Q: The target is a plasmid stabilization protein from Vibrio: MEVIFTEMAVNCLLEIESLAVENHSEEQVAAFTEGLVNRNYDAISEDPERYRYNPTLLDFGVKFRERLDSSYRCLYEIIDNKAYVMLVLHTKQDLISALYRHQIIKGFN

The starting antibody Fv, numbered sequentially along each chain, is: VH: QLQLQESGPGLVKPSETLTLTCTVSGGPVLDVLYLLVWIRQPPGKGLEWIGHILNPELKNYNPSLKSRVTVSVDTSKNQFSLKLNSVAATDTALYYCARAKLAKGGQYIQIWGQGTLVTVSS VL: QSALTQPASVSGSPGQSITISCTGTSSDIGAYDSVSWYQQHPGKAPELMIYKVSKRPSGVSDRFSGSKSGNTASLTISGLQAEDEADYYCSSLNINGNTVFGGGTKLTVL

Backbone model:
Amino acid sequence: MEVIFTEMAVNCLLEIESLAVENHSEEQVAAFTEGLVNRNYDAISEDPERYRYNPTLLDFGVKFRERLDSSYRCLYEIIDNKAYVMLVLHTKQDLISALYRHQIIKGFN
Amino acid sequence: QLQLQESGPGLVKPSETLTLTCTVSGGPVLDVLYLLVWIRQPPGKGLEWIGHILNPELKNYNPSLKSRVTVSVDTSKNQFSLKLNSVAATDTALYYCARAKLAKGGQYIQIWGQGTLVTVSS
Amino acid sequence: QSALTQPASVSGSPGQSITISCTGTSSDIGAYDSVSWYQQHPGKAPELMIYKVSKRPSGVSDRFSGSKSGNTASLTISGLQAEDEADYYCSSLNINGNTVFGGGTKLTVL
Repeated sequence: MEVIFTEMAVNCLLEIESLAVENHSEEQVAAFTEGLVNRNYDAISEDPERYRYNPTLLDFGVKFRERLDSSYRCLYEIIDNKAYVMLVLHTKQDLISALYRHQIIKGFN
Repeated sequence: QLQLQESGPGLVKPSETLTLTCTVSGGPVLDVLYLLVWIRQPPGKGLEWIGHILNPELKNYNPSLKSRVTVSVDTSKNQFSLKLNSVAATDTALYYCARAKLAKGGQYIQIWGQGTLVTVSS
Repeated sequence: QSALTQPASVSGSPGQSITISCTGTSSDIGAYDSVSWYQQHPGKAPELMIYKVSKRPSGVSDRFSGSKSGNTASLTISGLQAEDEADYYCSSLNINGNTVFGGGTKLTVL
């Protein structure tokens, strides 16, 4: 199945790189994110329905599947036989704040 | 190790469509944090950004060219392409394909093709 | 007509330091720390010399340095050498996500 990283997911990856460069070389950081991307791409492409829905997001009416890798959540959705990676977040990040920050849930107060 | 090679016609007639192809070797054409870029340089003049593509759904074009330009990717051939409609003499230029690293707050070109000269003449 | 303004030419003698300026609007150059500099020898493709305002790629001499203050970026070449004779272009990401270039500067080594 085709796997597409959305603009939101790309911005997540850039934030990961931006924070990691404070303690690592740019080469090490790029290698880390490239590895993270490639492993998620390959796994989701091979079996996009293998991974469960994130239960916290499901309770908020957001049906994202989640793959965990290296302390990061890869959150994706299948639409029209394509897998869209919506967010890539550290496991310690608050999911609801991330949805709100990326305007995935609108009108929430 | 990754290399870019432009190909296409050297001569195009006014009002016709220019199509250029960039072949990527040494790695995949699409990579999540890398932009595929088209730039041109008219003879004796400076560099002009034409447009770029991150993936088929994330593209941006020079506003002055946006109405005439399309950038596309063919992953099966490991290529990306430029289509410029309704060319005129002012579209005569050396055309480069390039690959840029996407970073927070910006982007920068790491790899340039050799360039291909396109002349618009009757 | 370029979004970023560079001097048309600069010159220096071997061993001198020279500086090339790159000025734009706050929306064209002031929005981000995204300035890059490219060197182009005659008949060749441009080559990245400086990115993110002041960083050098691997293999680029430490004689090349970059800075930005307000809406003006600068490329400084110290210890000028004959092979530094080339055209130099600045580039930036503007607030609308468009790449803009300077008009280019021809460096002549006397």

A: Every structure and binding outcome here is computed rather than measured.

Q: Heavy Val32 rests on target Phe5 and Val37, heavy Lys104 touches target Ser18 and pairs with Glu15, and light Gly97 has no steady contact. Would heavy Val32Leu/Lys104Leu with light Gly97Lys improve on the start?

A: Yes, an improvement is predicted, and this becomes the baseline. Leu32 also reaches target Leu13, Leu104 trades target Glu15 for Leu14, and Lys97 grazes target Glu7. Heavy Leu33 gains target Leu14, and heavy Glu57 pairs with target Lys82. Extra nonpolar contact probably outweighs the lost salt bridge, though no mutation is isolated.

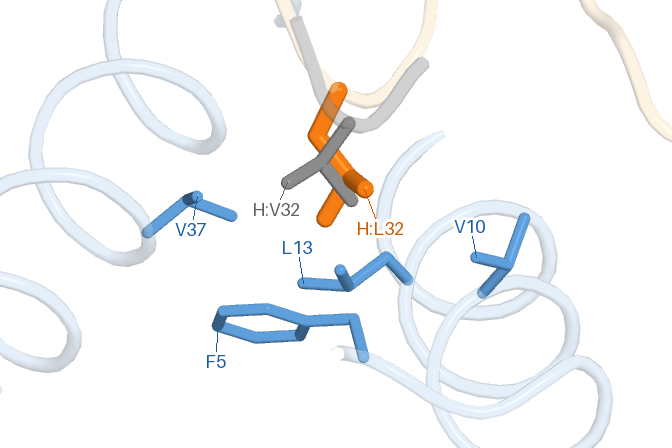
Heavy Val32Leu, old side chain gray and new orange, with target Phe5, Val10, Leu13 and Val37 in blue. Only one of the repeated predictions is pictured each time, with dashes for its possible hydrogen bonds; the description keeps to bonds found in a majority of the models.

Q: Heavy Lys101 forms a salt bridge with target Glu17, while heavy Gly105 has no steady partner. Does Lys101Arg/Gly105Asn leave binding increased, decreased or unchanged?

A: Greatly increased in the prediction, making this the baseline. Arg101 bridges both target Glu17 and Glu34, while Asn105 finds no partner. Heavy Tyr34 now lies against target Glu34, and heavy Asp31 no longer sits near that like charge. Heavy Leu32 gains target Tyr41, while heavy Leu33 loses target Leu14 and Glu17. Arginine's broad charged tip, spanning two acids, is the likeliest contributor.

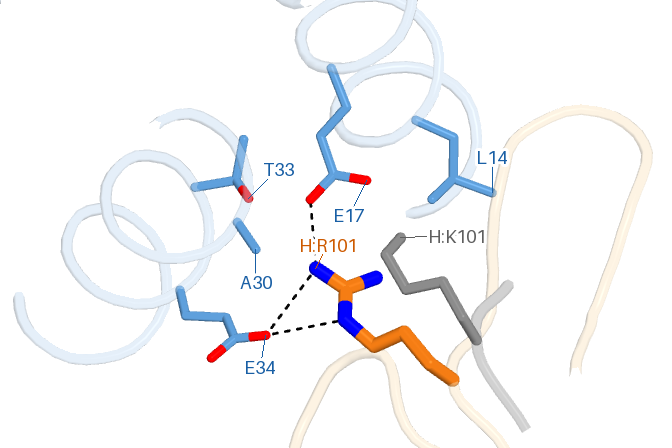
Heavy Lys101Arg with target Leu14, Glu17 and Glu34.

Q: Heavy Leu33 sits against target Leu13, and heavy Arg101 holds those two glutamates. Does Leu33Arg/Arg101Ser improve binding over the baseline?

A: No, predicted binding declines sharply, and no reliable complex emerges. Serine cannot form the salt bridges, and arginine at 33 probably suits a nonpolar patch poorly.

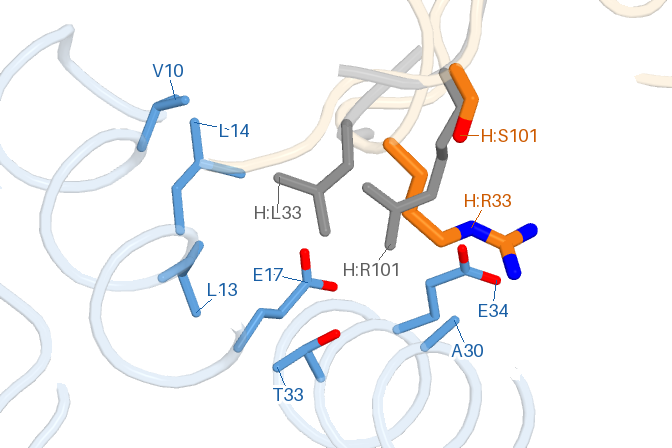
Heavy Leu33Arg/Arg101Ser laid onto the baseline's pose, with target Leu13, Glu17 and Glu34.

Q: Heavy Ala103 grazes target Leu14, and light Lys52 forms a salt bridge with target Glu26. Does heavy Ala103Asp with light Lys52Ile bind better?

A: No, it is predicted to bind far worse. Ile52 loses Glu26, Asp103 still only brushes Leu14, and heavy Leu32 and Tyr34 lose some packing. Removing a charge pair and placing an acid near a leucine could both be costly.

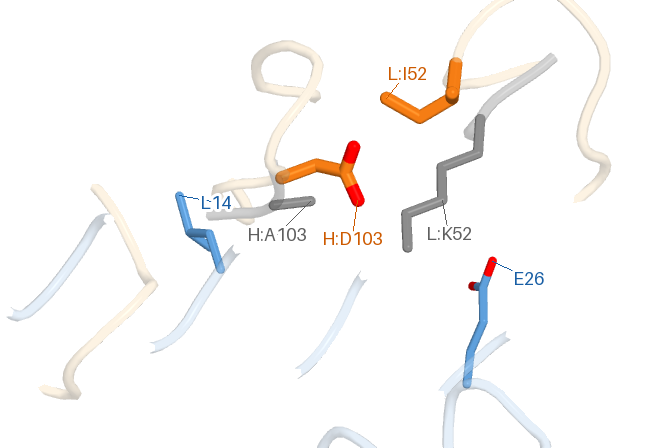
Light Lys52Ile and heavy Ala103Asp with target Leu14 and Glu26.

Q: Heavy Leu32 covers target Phe5, Val37 and Tyr41, and heavy Leu58 leans on target Glu7. Would Leu32Gly/Leu58Phe hurt?

A: Yes, it is predicted to hurt. Gly32 only skims the target. Phe58 adds target Thr6 and heavy Leu33 adds target Glu34 and Val37, but heavy Leu54 and Leu104 lose target Val10 and Ser18, respectively. The gains probably cannot replace a leucine filling a hydrophobic patch.

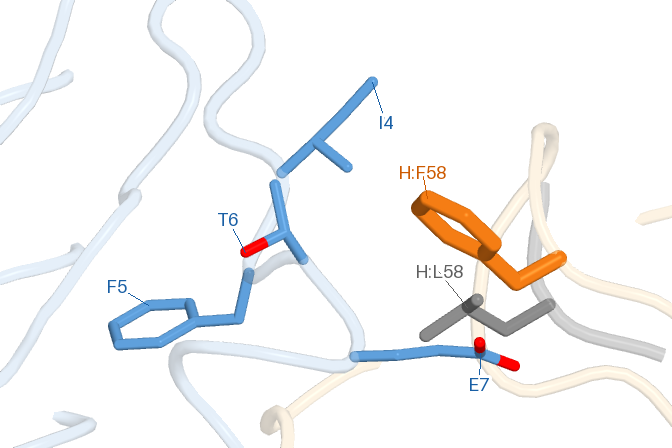
Heavy Leu58Phe with target Ile4, Phe5, Thr6 and Glu7.

Q: Heavy Leu33Asn with light Lys52Asn changes partners of target Leu13 and Glu26. How does it rank against the baseline?

A: Far below in predicted binding, with no dependable placement on the target. Asparagine offers neither leucine's nonpolar surface nor lysine's charge, so either change could be responsible.

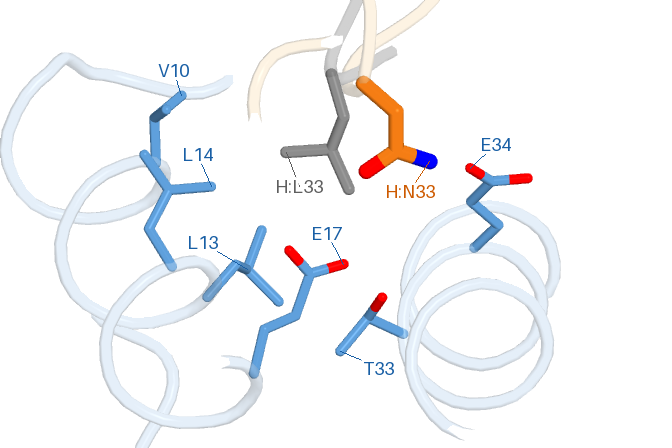
Heavy Leu33Asn laid onto the baseline's pose, with target Leu13, Leu14 and Glu17.

Q: Heavy Asn55 hydrogen-bonds to the backbone of target Phe5, and light Lys52 pairs with target Glu26. Would switching to heavy Asn55Glu with light Lys52Asn be an improvement?

A: No, a large setback is predicted, and the binding geometry is uncertain. Glutamate lacks asparagine's hydrogen-bond donor, so the backbone link may disappear along with the salt bridge.

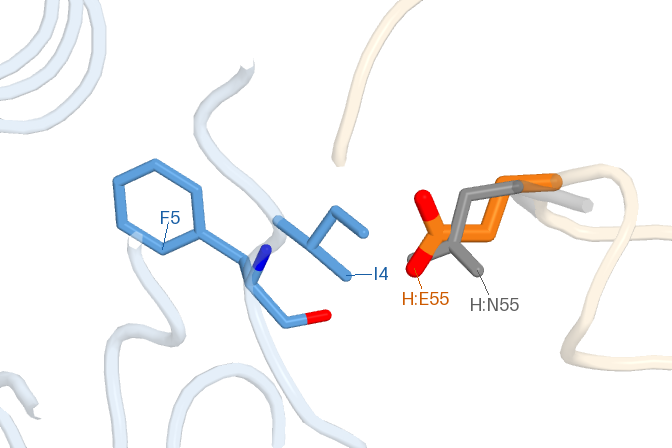
Heavy Asn55Glu with target Ile4 and Phe5.

Q: Heavy Ala103 brushes target Leu14, while heavy Gln107 and light Asn96 make no lasting contact. How would you classify the effect of heavy Ala103Glu/Gln107Ile with light Asn96Gly?

A: Predicted binding is greatly decreased, with no trustworthy pose. The original contacts do not explain this, though another acid may be unwelcome near this glutamate-rich surface.

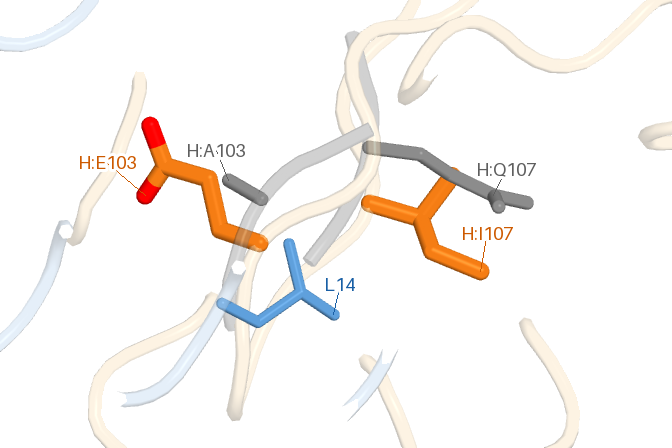
Heavy Ala103Glu/Gln107Ile with target Leu14.

Q: Heavy Tyr34 lies against and hydrogen-bonds to target Glu34, while heavy Leu58 and Ala103 border target Glu7 and Leu14. Does Tyr34Arg/Leu58Tyr/Ala103Thr bind better?

A: No, much worse in the model. Arg34 forms a salt bridge with target Glu34, but heavy Arg101 loses its own to that residue. Tyr58 adds target Thr6, and Thr103 still grazes Leu14. The two arginines may be competing for one acid.

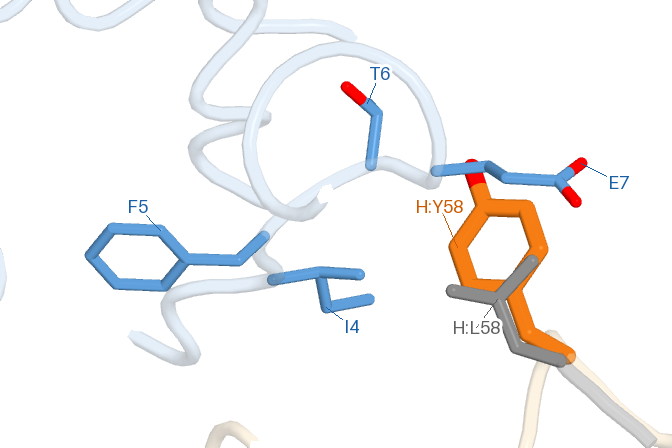
Heavy Leu58Tyr with target Ile4, Phe5, Thr6 and Glu7.

Q: Heavy Glu57 touches target Ile4, pairs with Lys82 and hydrogen-bonds to Tyr84. Would heavy Glu57Trp/Leu58Ser/Arg101Phe, which also changes partners of target Glu7, Glu17 and Glu34, hurt?

A: Yes, it is predicted to hurt badly, leaving no convincing complex. Aromatic rings cannot replace the salt bridges, and serine offers little packing, so several anchors probably fail together.

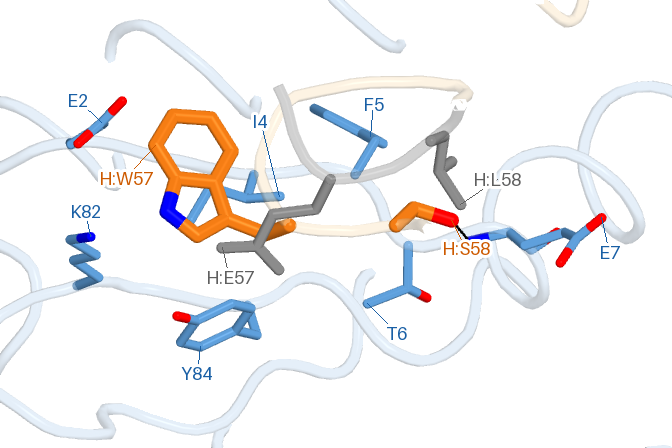
Heavy Glu57Trp/Leu58Ser with target Ile4, Glu7, Lys82 and Tyr84.

Q: Heavy Ala103 and light Tyr51 just reach target Leu14 and Glu26, respectively. Where does heavy Ala103Leu with light Tyr51Asn rank?

A: Below the baseline in predicted binding. Leu103 gains no real packing, Asn51 loses touch, and heavy Leu32 and Glu57 stop resting on target Tyr41 and Tyr84. Altered loop support is possible, but the contacts leave the cause unclear.

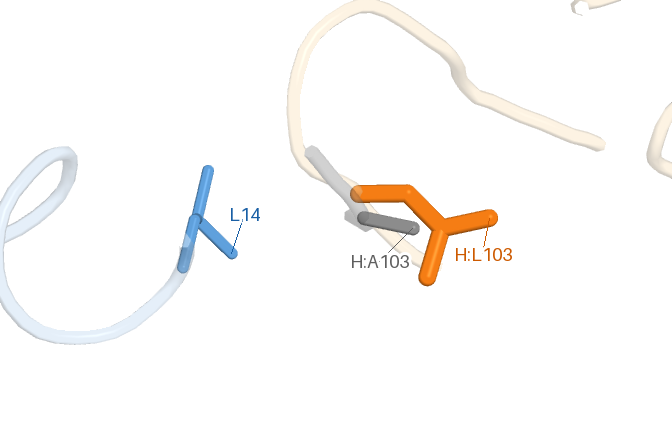
Heavy Ala103Leu with target Leu14.

Q: Neither heavy Asp31 nor heavy Gly106 steadily contacts the target. Would Asp31Val/Gly106Ala improve on the baseline?

A: Yes, an improvement is predicted, and this becomes the baseline. Neither new residue makes steady contact, and heavy Leu32 loses target Tyr41, so contacts do not explain it. Removing negative charge near an acidic surface, or stiffening a loop, might help.

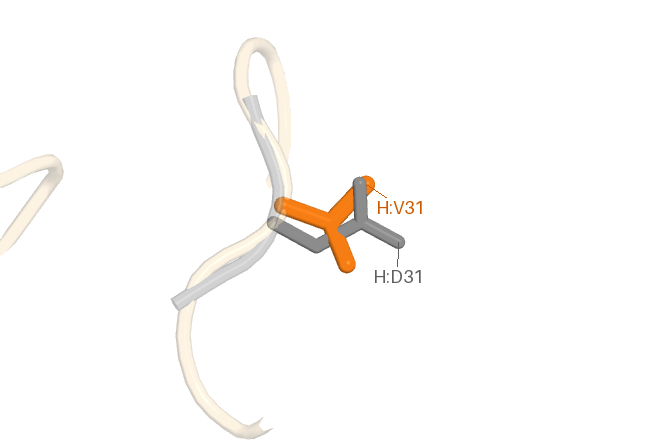
Heavy Asp31Val, with no target residue close enough to be drawn.

Q: Heavy Leu33 still meets target Leu13, and light Lys52 target Glu26. Does heavy Leu33Asn with light Lys52Thr increase binding, decrease it or leave it unchanged?

A: It greatly decreases predicted binding. Asn33 touches target Leu14 and hydrogen-bonds to Glu17, but Thr52 loses Glu26, and heavy Tyr34 and Arg101 both release target Glu34. One new hydrogen bond probably cannot repay those losses.

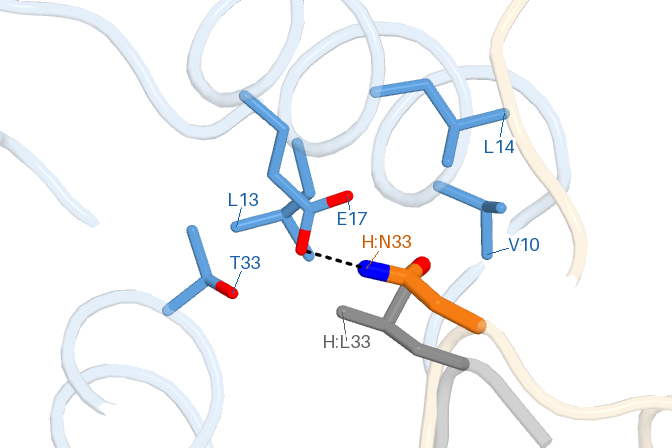
Heavy Leu33Asn with target Leu13, Leu14 and Glu17.

Q: Heavy Glu57 touches target Ile4 and hydrogen-bonds to Tyr84. Heavy Leu102 rests on target Leu14, which heavy Ala103 grazes. Does Glu57Met/Leu102Tyr/Ala103Met bind better?

A: No, it is expected to bind far worse. Met57 loses the hydrogen bond, Tyr102 adds target Val10, and Met103 makes only glancing contacts. Heavy Arg101 loses target Glu34, and heavy Leu104 loses target Ser18. Added bulk may displace their loop, compounding the loss at 57.

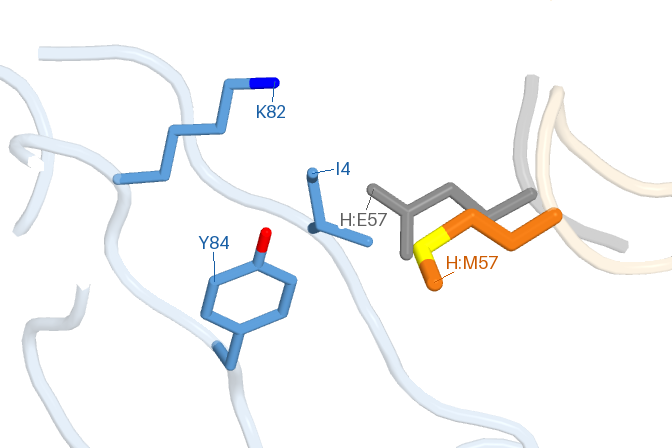
Heavy Glu57Met with target Ile4, Lys82 and Tyr84.

Q: Which mutant is best overall?

A: The one carrying heavy Asp31Val/Val32Leu/Lys101Arg/Lys104Leu/Gly105Asn/Gly106Ala and light Gly97Lys. It has a confidently modelled interface and far better predicted binding than the start: VH: QLQLQESGPGLVKPSETLTLTCTVSGGPVLVLLYLLVWIRQPPGKGLEWIGHILNPELKNYNPSLKSRVTVSVDTSKNQFSLKLNSVAATDTALYYCARARLALNAQYIQIWGQGTLVTVSS VL: QSALTQPASVSGSPGQSITISCTGTSSDIGAYDSVSWYQQHPGKAPELMIYKVSKRPSGVSDRFSGSKSGNTASLTISGLQAEDEADYYCSSLNINKNTVFGGGTKLTVL

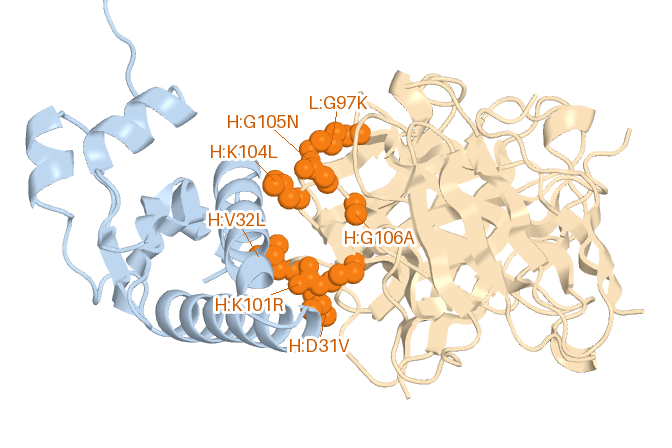
The final complex, target pale blue and binder pale orange, with side chains that differ from the start as orange spheres.

Q: What does this target want from a binder?

A: The predictions favor positive charges placed at the glutamates on its helices: heavy Arg101 between target Glu17 and Glu34, with heavy Tyr34 hydrogen-bonding to the latter, and light Lys52 and Lys55 at target Glu26.

They also favor leucines on its nonpolar surface: heavy 32 on target Phe5 and Val37, heavy 33 on Leu13, heavy 54 on Val10, and heavy 102 and 104 on Leu14. Along the target's strands, heavy Asn55 and Glu57 supply hydrogen bonds to the Phe5 backbone and Tyr84, while heavy Leu58 rests on nearby target Glu7.

They disfavor mutants that remove the charge at heavy 57, heavy 101 or light 52, make heavy 33 polar, shrink heavy 32 to glycine, put arginine at heavy 34 or enlarge heavy Ala103. Each of these changes comes with others, so its individual cost remains an inference.